# Shaping an antibody Fv against a Mesorhizobium DUF982 protein

The starting design is an antibody Fv that sits mainly with its light chain against the helices and a neighbouring loop of a DUF982 domain-containing protein from Mesorhizobium.

Target sequence: MTAFMPVTLRFCDNKTMLVGSVADAAMALRHQWPDKTAPGYLEAARLVRLAVEGTCCPRPAFEAFREAARQQGILVAKPRSRAHEWLDAAASP

Starting design: VH: QVQLVQSGAEVKKPGASVKVSCKAFGYTFTSSLIHWVRQAPGQGLEWVGWIDPEDGNTKYAQKFQGRVTMTRDTSISTAYMELSRLRSDDTAVYYCARVNYFFNLLGMEVWGQGTMVTVSS VL: DIQMTQSPSSVSASVGDRVTIACRASQDIVFFLNWYQQRPGKAPQLLIYAASKLQSGVPSRFSGSGSGTDFTLTINSLQPEDFATYYCQQDLLDPFTFGGGTKLEIK

The two are predicted to dock like this:
Amino acid sequence: MTAFMPVTLRFCDNKTMLVGSVADAAMALRHQWPDKTAPGYLEAARLVRLAVEGTCCPRPAFEAFREAARQQGILVAKPRSRAHEWLDAAASP
Amino acid sequence: QVQLVQSGAEVKKPGASVKVSCKAFGYTFTSSLIHWVRQAPGQGLEWVGWIDPEDGNTKYAQKFQGRVTMTRDTSISTAYMELSRLRSDDTAVYYCARVNYFFNLLGMEVWGQGTMVTVSS
Amino acid sequence: DIQMTQSPSSVSASVGDRVTIACRASQDIVFFLNWYQQRPGKAPQLLIYAASKLQSGVPSRFSGSGSGTDFTLTINSLQPEDFATYYCQQDLLDPFTFGGGTKLEIK
């Protein structure tokens, strides 16, 4: 199973999620996105579904997902170091 | 076991309001959205809205905007739906339903038993 | 709003039959489609979510397929308890609209 450099999302309802796989991306697609009709969102959803099902291509799916999140302004703007991200995740309740 | 229990049947006059309750058992109440869905006699299912019990945020179908208010009381794990300015075509069974929150995957996996609201002159 | 159209509105079948119910969305909903079963006088019950994923406890004779705008619920080897009304529902966009339902009756 392919893992990627994780990204943090903040949805319209202020909930946050750490996404580092196509399985994580599939879960994130159901959260409160600003525009679920945007072509980038729909393309990401299609590719992520195919990748989760094992039909194709985890990296293009994750890239499409990340770009959709960026386009809608829900990607946390400043990447943090991998160690720092792990420390934050471990401190979560 | 996970369960949603609703308040009993109501009979109302046009112009009145009704408040239906939905008490949650067997899970962390604030971890899942509660949806409200109604069904007029002999008709299909109609989505009314949802409430997030964690922060009280709501979304309502446009048809009900201005007439419906969804609230919750986390201390007793209970969601409420209040519909005002009732009309005869609001006669329906009103259901609450819990969404599977583990992955925030949708699908209303647990339903209350329904509350019949009858609006008649 | 996304309109959900189910067909047929009713179907008569016998125990052991294979039944297929169609659901069409008015716009691309990718895989954001659920199926519910409702027995008379009872609350609906989730059968299928995400177009094809079986809810826990649902018999394997139920299956869902499709993506985009066209979706299908299939019941293989119909059982007496399967005579009910079936609804599709999209959960991509508010309001989360339901199809009109398909009543499955014993022949």

Every structure here is predicted, and every binding outcome is inferred from those models rather than measured. HC and LC mark the binder's heavy and light chains, each numbered sequentially; unprefixed residues belong to the target.

In CDR-L1, LC V30, LC F31 and LC F32 together cover R30, L42, A45, R46 and R49. LC S52 hydrogen-bonds to R49, LC D91 forms a salt bridge with R30, and LC L92 and LC L93 lie against K36. HC D52 pairs with K15, close to the like-charged D13.

## HC Y101I and LC F31E

Is this variant predicted to be a poorer binder than the starting design?

Yes, far poorer, and it cannot be placed reliably. HC Y101 only grazes K15 in the starting design, whereas LC F31 rests on A45 and R49. Glutamate may be a poor stand-in for that ring despite the nearby positive charge, though either substitution could be responsible.

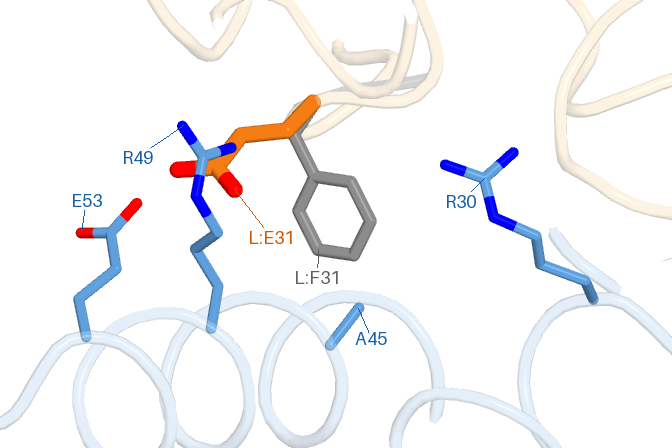
Overlay of LC F31E near A45 and R49, with the old side chain gray, the new one orange and target residues blue. Only one of the repeated predictions is pictured each time, with dashes for its possible hydrogen bonds; the text follows the consensus of the predictions, so the two can differ.

## HC L106F and LC V30L

Do these substitutions reduce predicted affinity?

Yes, sharply, leaving no dependable pose. LC V30 nestles against L42, A45 and R46, while HC L106 just reaches R30. Both replacements are larger and still hydrophobic, so crowding is a possible cause.

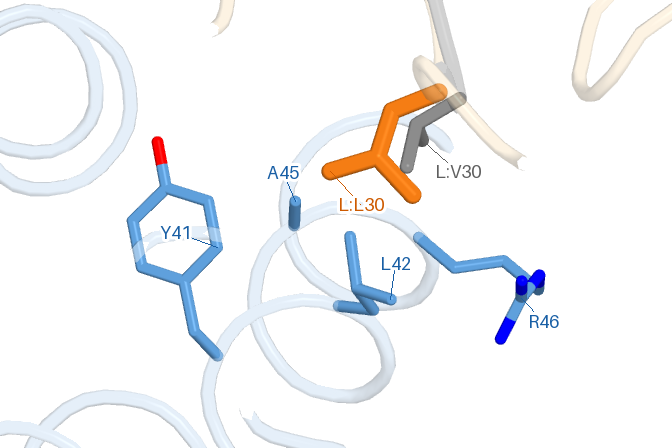
Overlay of LC V30L near L42, A45 and R46.

## HC F102S and HC L105F

Does this CDR-H3 pair raise, lower or preserve modelled binding?

It raises it, and the variant becomes the current lead. Where HC L105 only brushes R30, HC F105 settles against A26 and R49. Neither residue at HC 102 makes a lasting contact, so the new ring is the likelier contributor, though it is not tested alone.

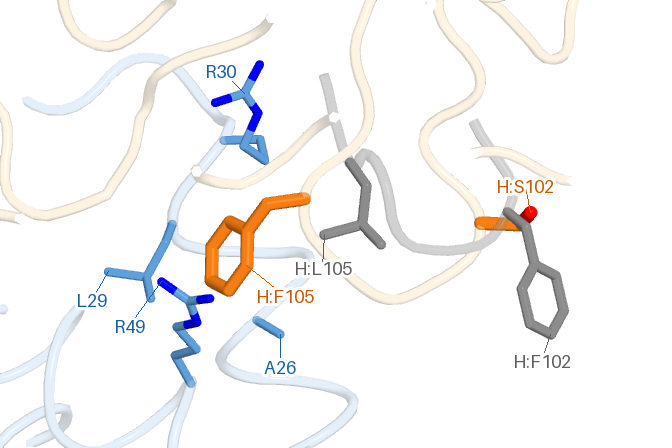
Overlay of HC L105F and HC F102S with A26, R30 and R49.

## HC D52E and LC S52M

Is this variant expected to bind more poorly than the current lead?

Yes, much more poorly. The longer HC E52 keeps the K15 salt bridge but approaches the negative D13, and LC M52 trades a hydrogen bond to R49 for packing. HC W50 also loses Q32, and HC E54 its bridge to K15, suggesting a wider disturbance of CDR-H2.

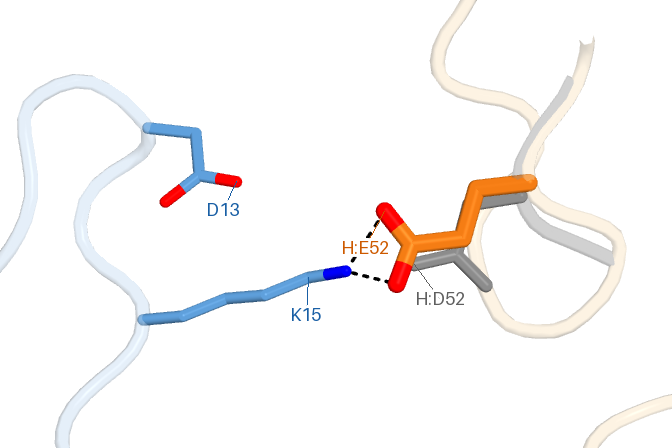
HC D52E beside D13 and K15.

## LC Q27D, LC F32L, LC A50V and LC D94G

Does this set reduce computed affinity?

Yes, greatly, and no trustworthy pose emerges. In the lead, LC F32 lies on R30 and A45, and LC A50 makes a backbone hydrogen bond with R49. LC Q27 and LC D94 only skim T37 and Q32, respectively. Losing the ring or crowding the hydrogen bond could explain the drop.

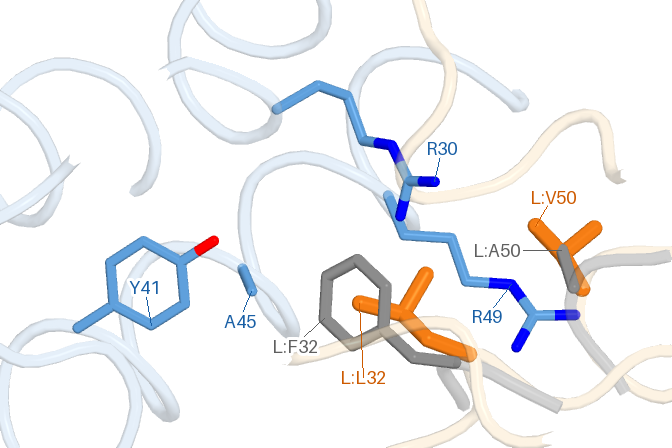
Overlay of LC F32L and LC A50V near R30, A45 and R49.

## HC D52R and HC F103L

Is predicted binding raised, lowered or preserved by this pair?

It is roughly preserved, and the lead stays. HC R52 gives up the salt bridge to K15 for one to D13, while still leaning on K15. HC L103 gains a faint touch on M27, and HC F105 loses R49. The mixed charges of D13 and K15 may let this site accept either sign.

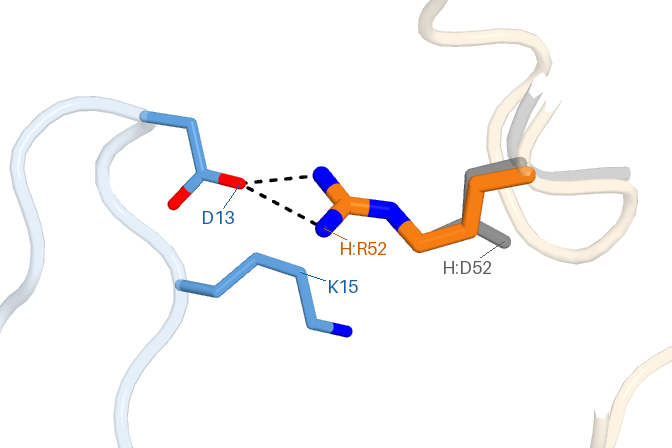
HC D52R beside D13 and K15.

## LC S52D

Is the LC S52D variant modelled as a poorer binder than the current lead?

No, it is modelled as a better one and takes over as lead. In CDR-L2, serine's hydrogen bond to R49 becomes a salt bridge, so a short acidic side chain appears to suit this arginine. HC Y101 also gains a hydrogen bond to H31.

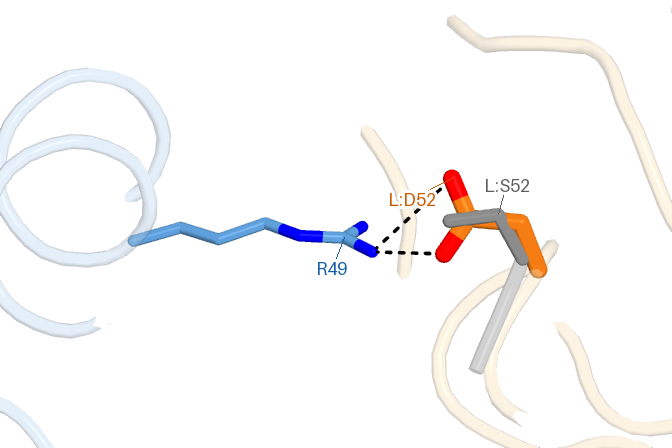
LC S52D beside R49.

## HC D55N, HC L106E, LC F32M and LC K53R

Do these substitutions reduce expected affinity?

Yes, they reduce it. Neutral HC N55 forfeits a salt bridge to K15, and LC M32 only skims the surface the ring covered. HC E106 finds no stable partner, and HC Y101 loses H31. LC R53 keeps lysine's bridge to E53, making it a less likely cause.

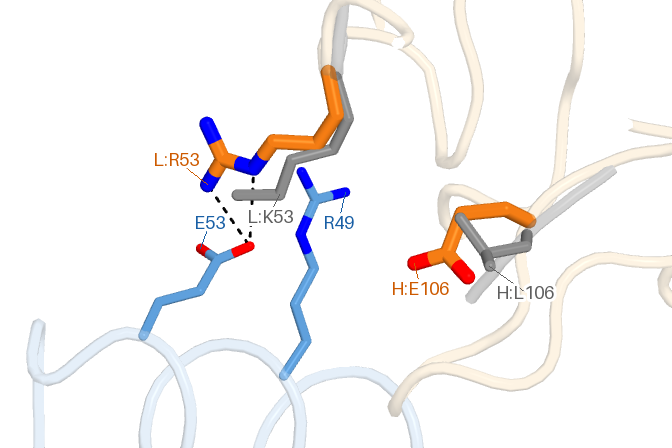
LC K53R and HC L106E, shown with R49 and E53.

## HC Y101F and LC K53N

Does this pair raise, lower or preserve computed binding?

It lowers it steeply. Lacking the hydroxyl, HC F101 rests on R30 instead of hydrogen-bonding and packing with H31. LC N53 loses the salt bridge to E53. This variant cannot separate the two losses.

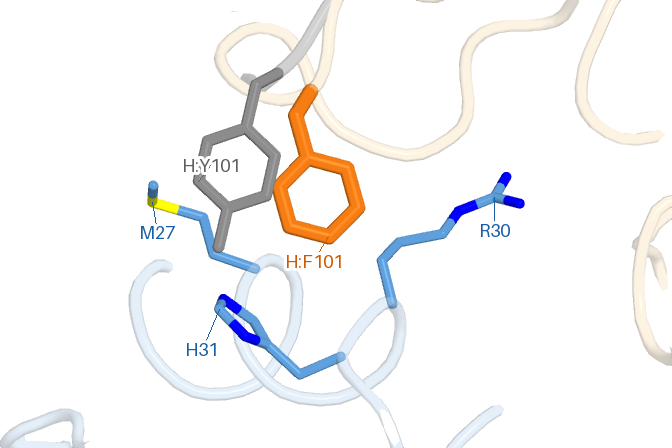
HC Y101F near M27, R30 and H31.

## LC F31Q

Is the LC F31Q variant a poorer predicted binder than the current lead?

Yes, a poorer one. Glutamine keeps contact with R49 and adds a hydrogen bond, but no longer covers A45. HC W50 and HC Y101 also lose Q32 and H31, respectively. A polar bond apparently cannot replace the ring's broad nonpolar surface.

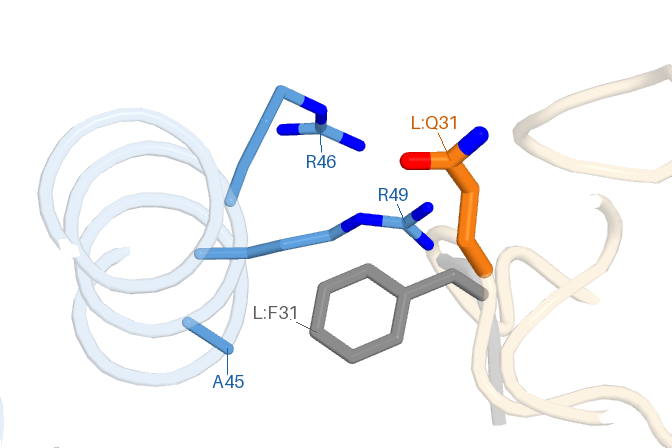
LC F31Q near A45, R46 and R49.

## HC N104S and LC D91W

Do these substitutions reduce modelled affinity?

No, they raise it, and both are carried forward. HC S104 fits against A26, where asparagine had no lasting contact. LC W91 gives up the salt bridge to R30 but keeps the backbone hydrogen bond. LC L93 gains packing with K36, while HC Y101 loses its hydrogen bond to H31. A closer fit may outweigh the lost polar contacts.

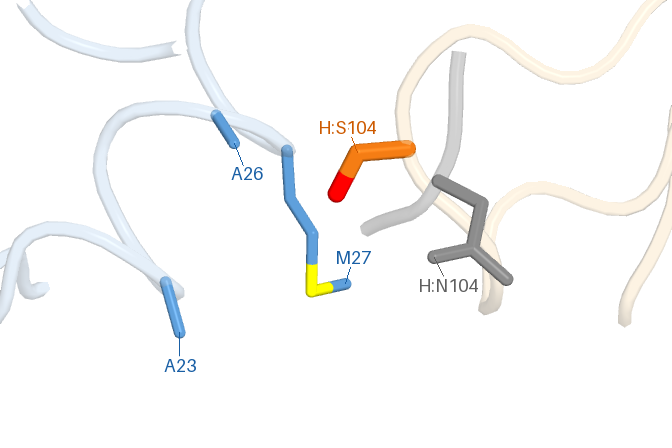
HC N104S near A23, A26 and M27.

## LC F32M and LC D52S

Is expected binding raised, lowered or preserved in this variant?

It is lowered. Methionine again scarcely reaches R30 and A45, and serine turns the R49 salt bridge back into a hydrogen bond, undoing an earlier gain. New packing by HC F105, LC F31 and LC W91 does not appear to compensate.

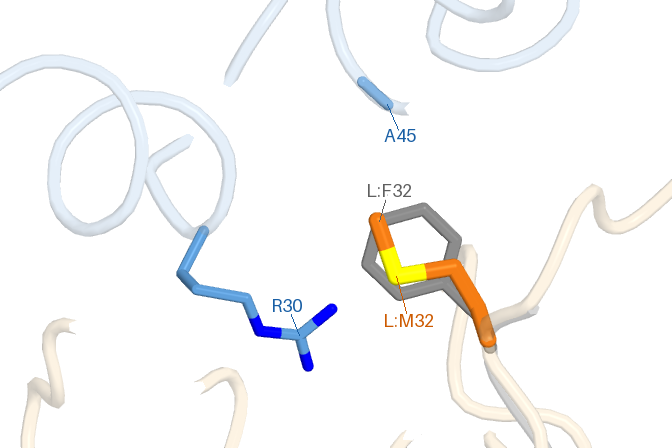
LC F32M beside R30 and A45.

## HC D55P and LC D94P

Is this variant predicted to bind more poorly than the current lead?

Yes, far more poorly, and its placement is uncertain. In the lead, HC D55 pairs with K15 and LC D94 only brushes Q32. Proline removes each charge and restricts the backbone, so altered loop shapes may contribute.

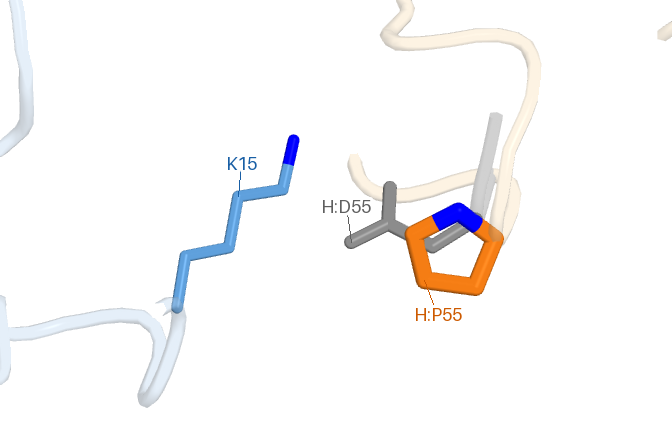
Overlay of HC D55P near K15.

## HC L33Y, HC L106K, LC L93I and LC F96Y

Does this set reduce predicted affinity?

No, it raises it, and the variant becomes the lead. HC Y33 newly grazes D13 and Q32, and LC Y96 brushes K36 as well as R30. LC I93 keeps leucine's contacts with K36 and T37, while HC 106 remains without a steady partner. These small shifts do not clearly explain the gain.

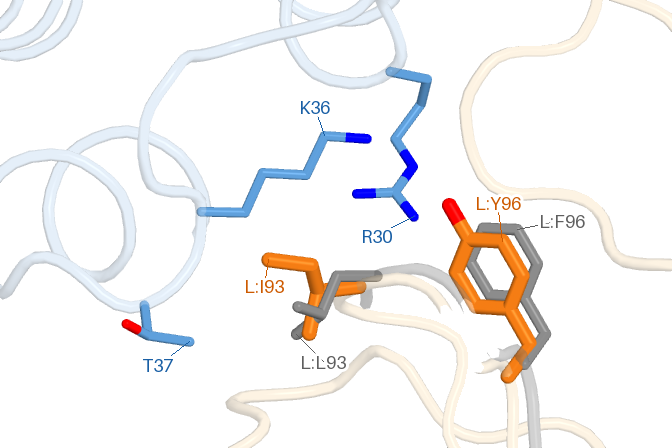
LC L93I and LC F96Y near R30, K36 and T37.

## HC S31D, HC Y33E, LC Q55A and LC I93L

Do these substitutions raise, lower or preserve modelled binding?

They lower it. HC E33 gains a salt bridge to R30, but LC F32 loses its packing there and LC W91 trades its backbone hydrogen bond for packing. The acid may draw R30 out of a better arrangement. LC L93 also loses T37, and HC E54 its bridge to K15. HC 31 and LC 55 make no lasting contact before or after.

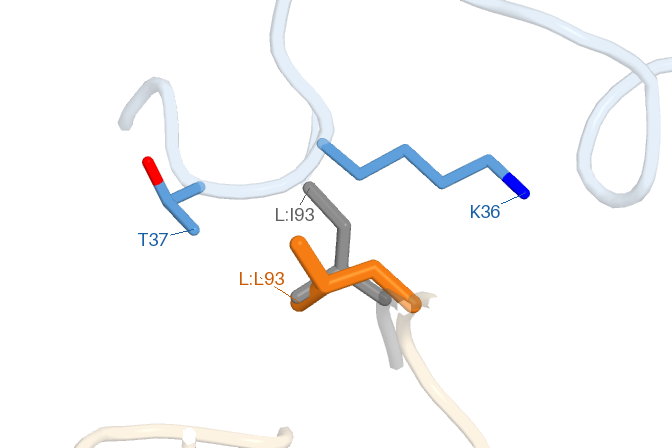
LC I93L beside K36 and T37.

## LC K53I

Is the LC K53I variant computed to be a poorer binder than the current lead?

No, it is about equivalent, and lysine stays. Isoleucine loses the salt bridge to E53 but also removes a positive charge beside R49, and the two effects may cancel.

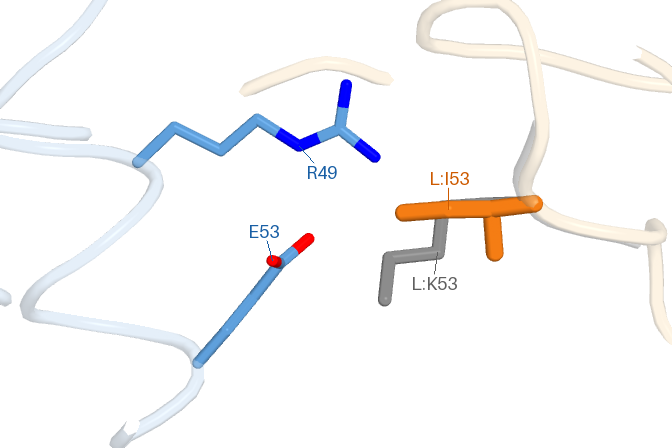
LC K53I beside R49 and E53.

## HC Y101V and LC F31V

Does this pair reduce expected affinity?

Yes, severely. LC V31 reaches R49 but not A45, and HC V101 loses tyrosine's light touch on M27, although HC S104 gains contact with R30. Uncovering A45 echoes LC F31Q, but either missing ring could matter.

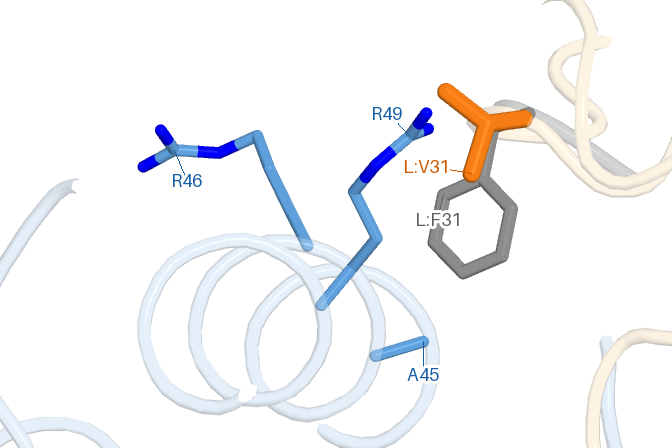
LC F31V near A45, R46 and R49.

## The final design and what the target wants

The best design carries HC L33Y, HC F102S, HC N104S, HC L105F, HC L106K, LC S52D, LC D91W, LC L93I and LC F96Y. It is predicted to bind far better than the start, with a confidently modelled interface.

Final design: VH: QVQLVQSGAEVKKPGASVKVSCKAFGYTFTSSYIHWVRQAPGQGLEWVGWIDPEDGNTKYAQKFQGRVTMTRDTSISTAYMELSRLRSDDTAVYYCARVNYSFSFKGMEVWGQGTMVTVSS VL: DIQMTQSPSSVSASVGDRVTIACRASQDIVFFLNWYQQRPGKAPQLLIYAADKLQSGVPSRFSGSGSGTDFTLTINSLQPEDFATYYCQQWLIDPYTFGGGTKLEIK

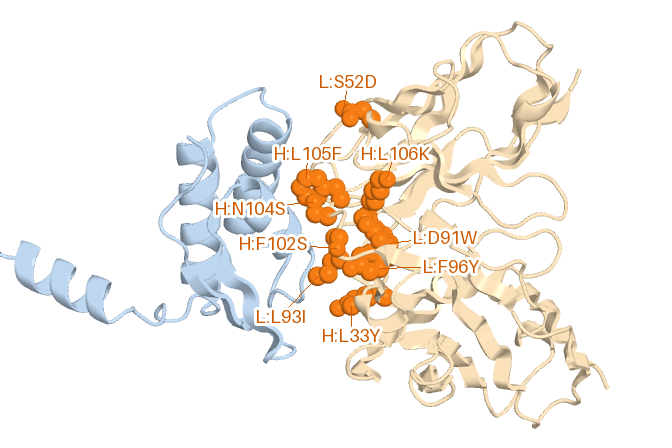
The whole final complex, with the target pale blue, the binder pale orange and side chains that differ from the start as orange spheres.

The predictions favor aromatic cover over the target's helices: LC F31 on A45 and R49, LC F32 on R30 and A45, and HC F105 on A26, R30 and R49. They also favor a short acid at LC 52, facing R49. Single substitutions support LC F31 and LC D52, while the other preferences rest on combined changes.

Around this core, the favored design has compact side chains at LC V30 and HC S104, aliphatic LC L92 and LC I93 against K36, and backbone hydrogen bonds between CDR-L3 and R30. Acids in CDR-H2 meet K15, and LC D28 meets R46.

The predictions argue against replacing the CDR-L1 rings or putting prolines at HC 55 and LC 94 together. Every variant that replaces HC Y101 also fares much worse, though each carries another substitution. Salt bridges alone are a poor guide: the one from LC K53 is dispensable, and a new one to R30 seems not to pay when the surrounding contacts are disturbed.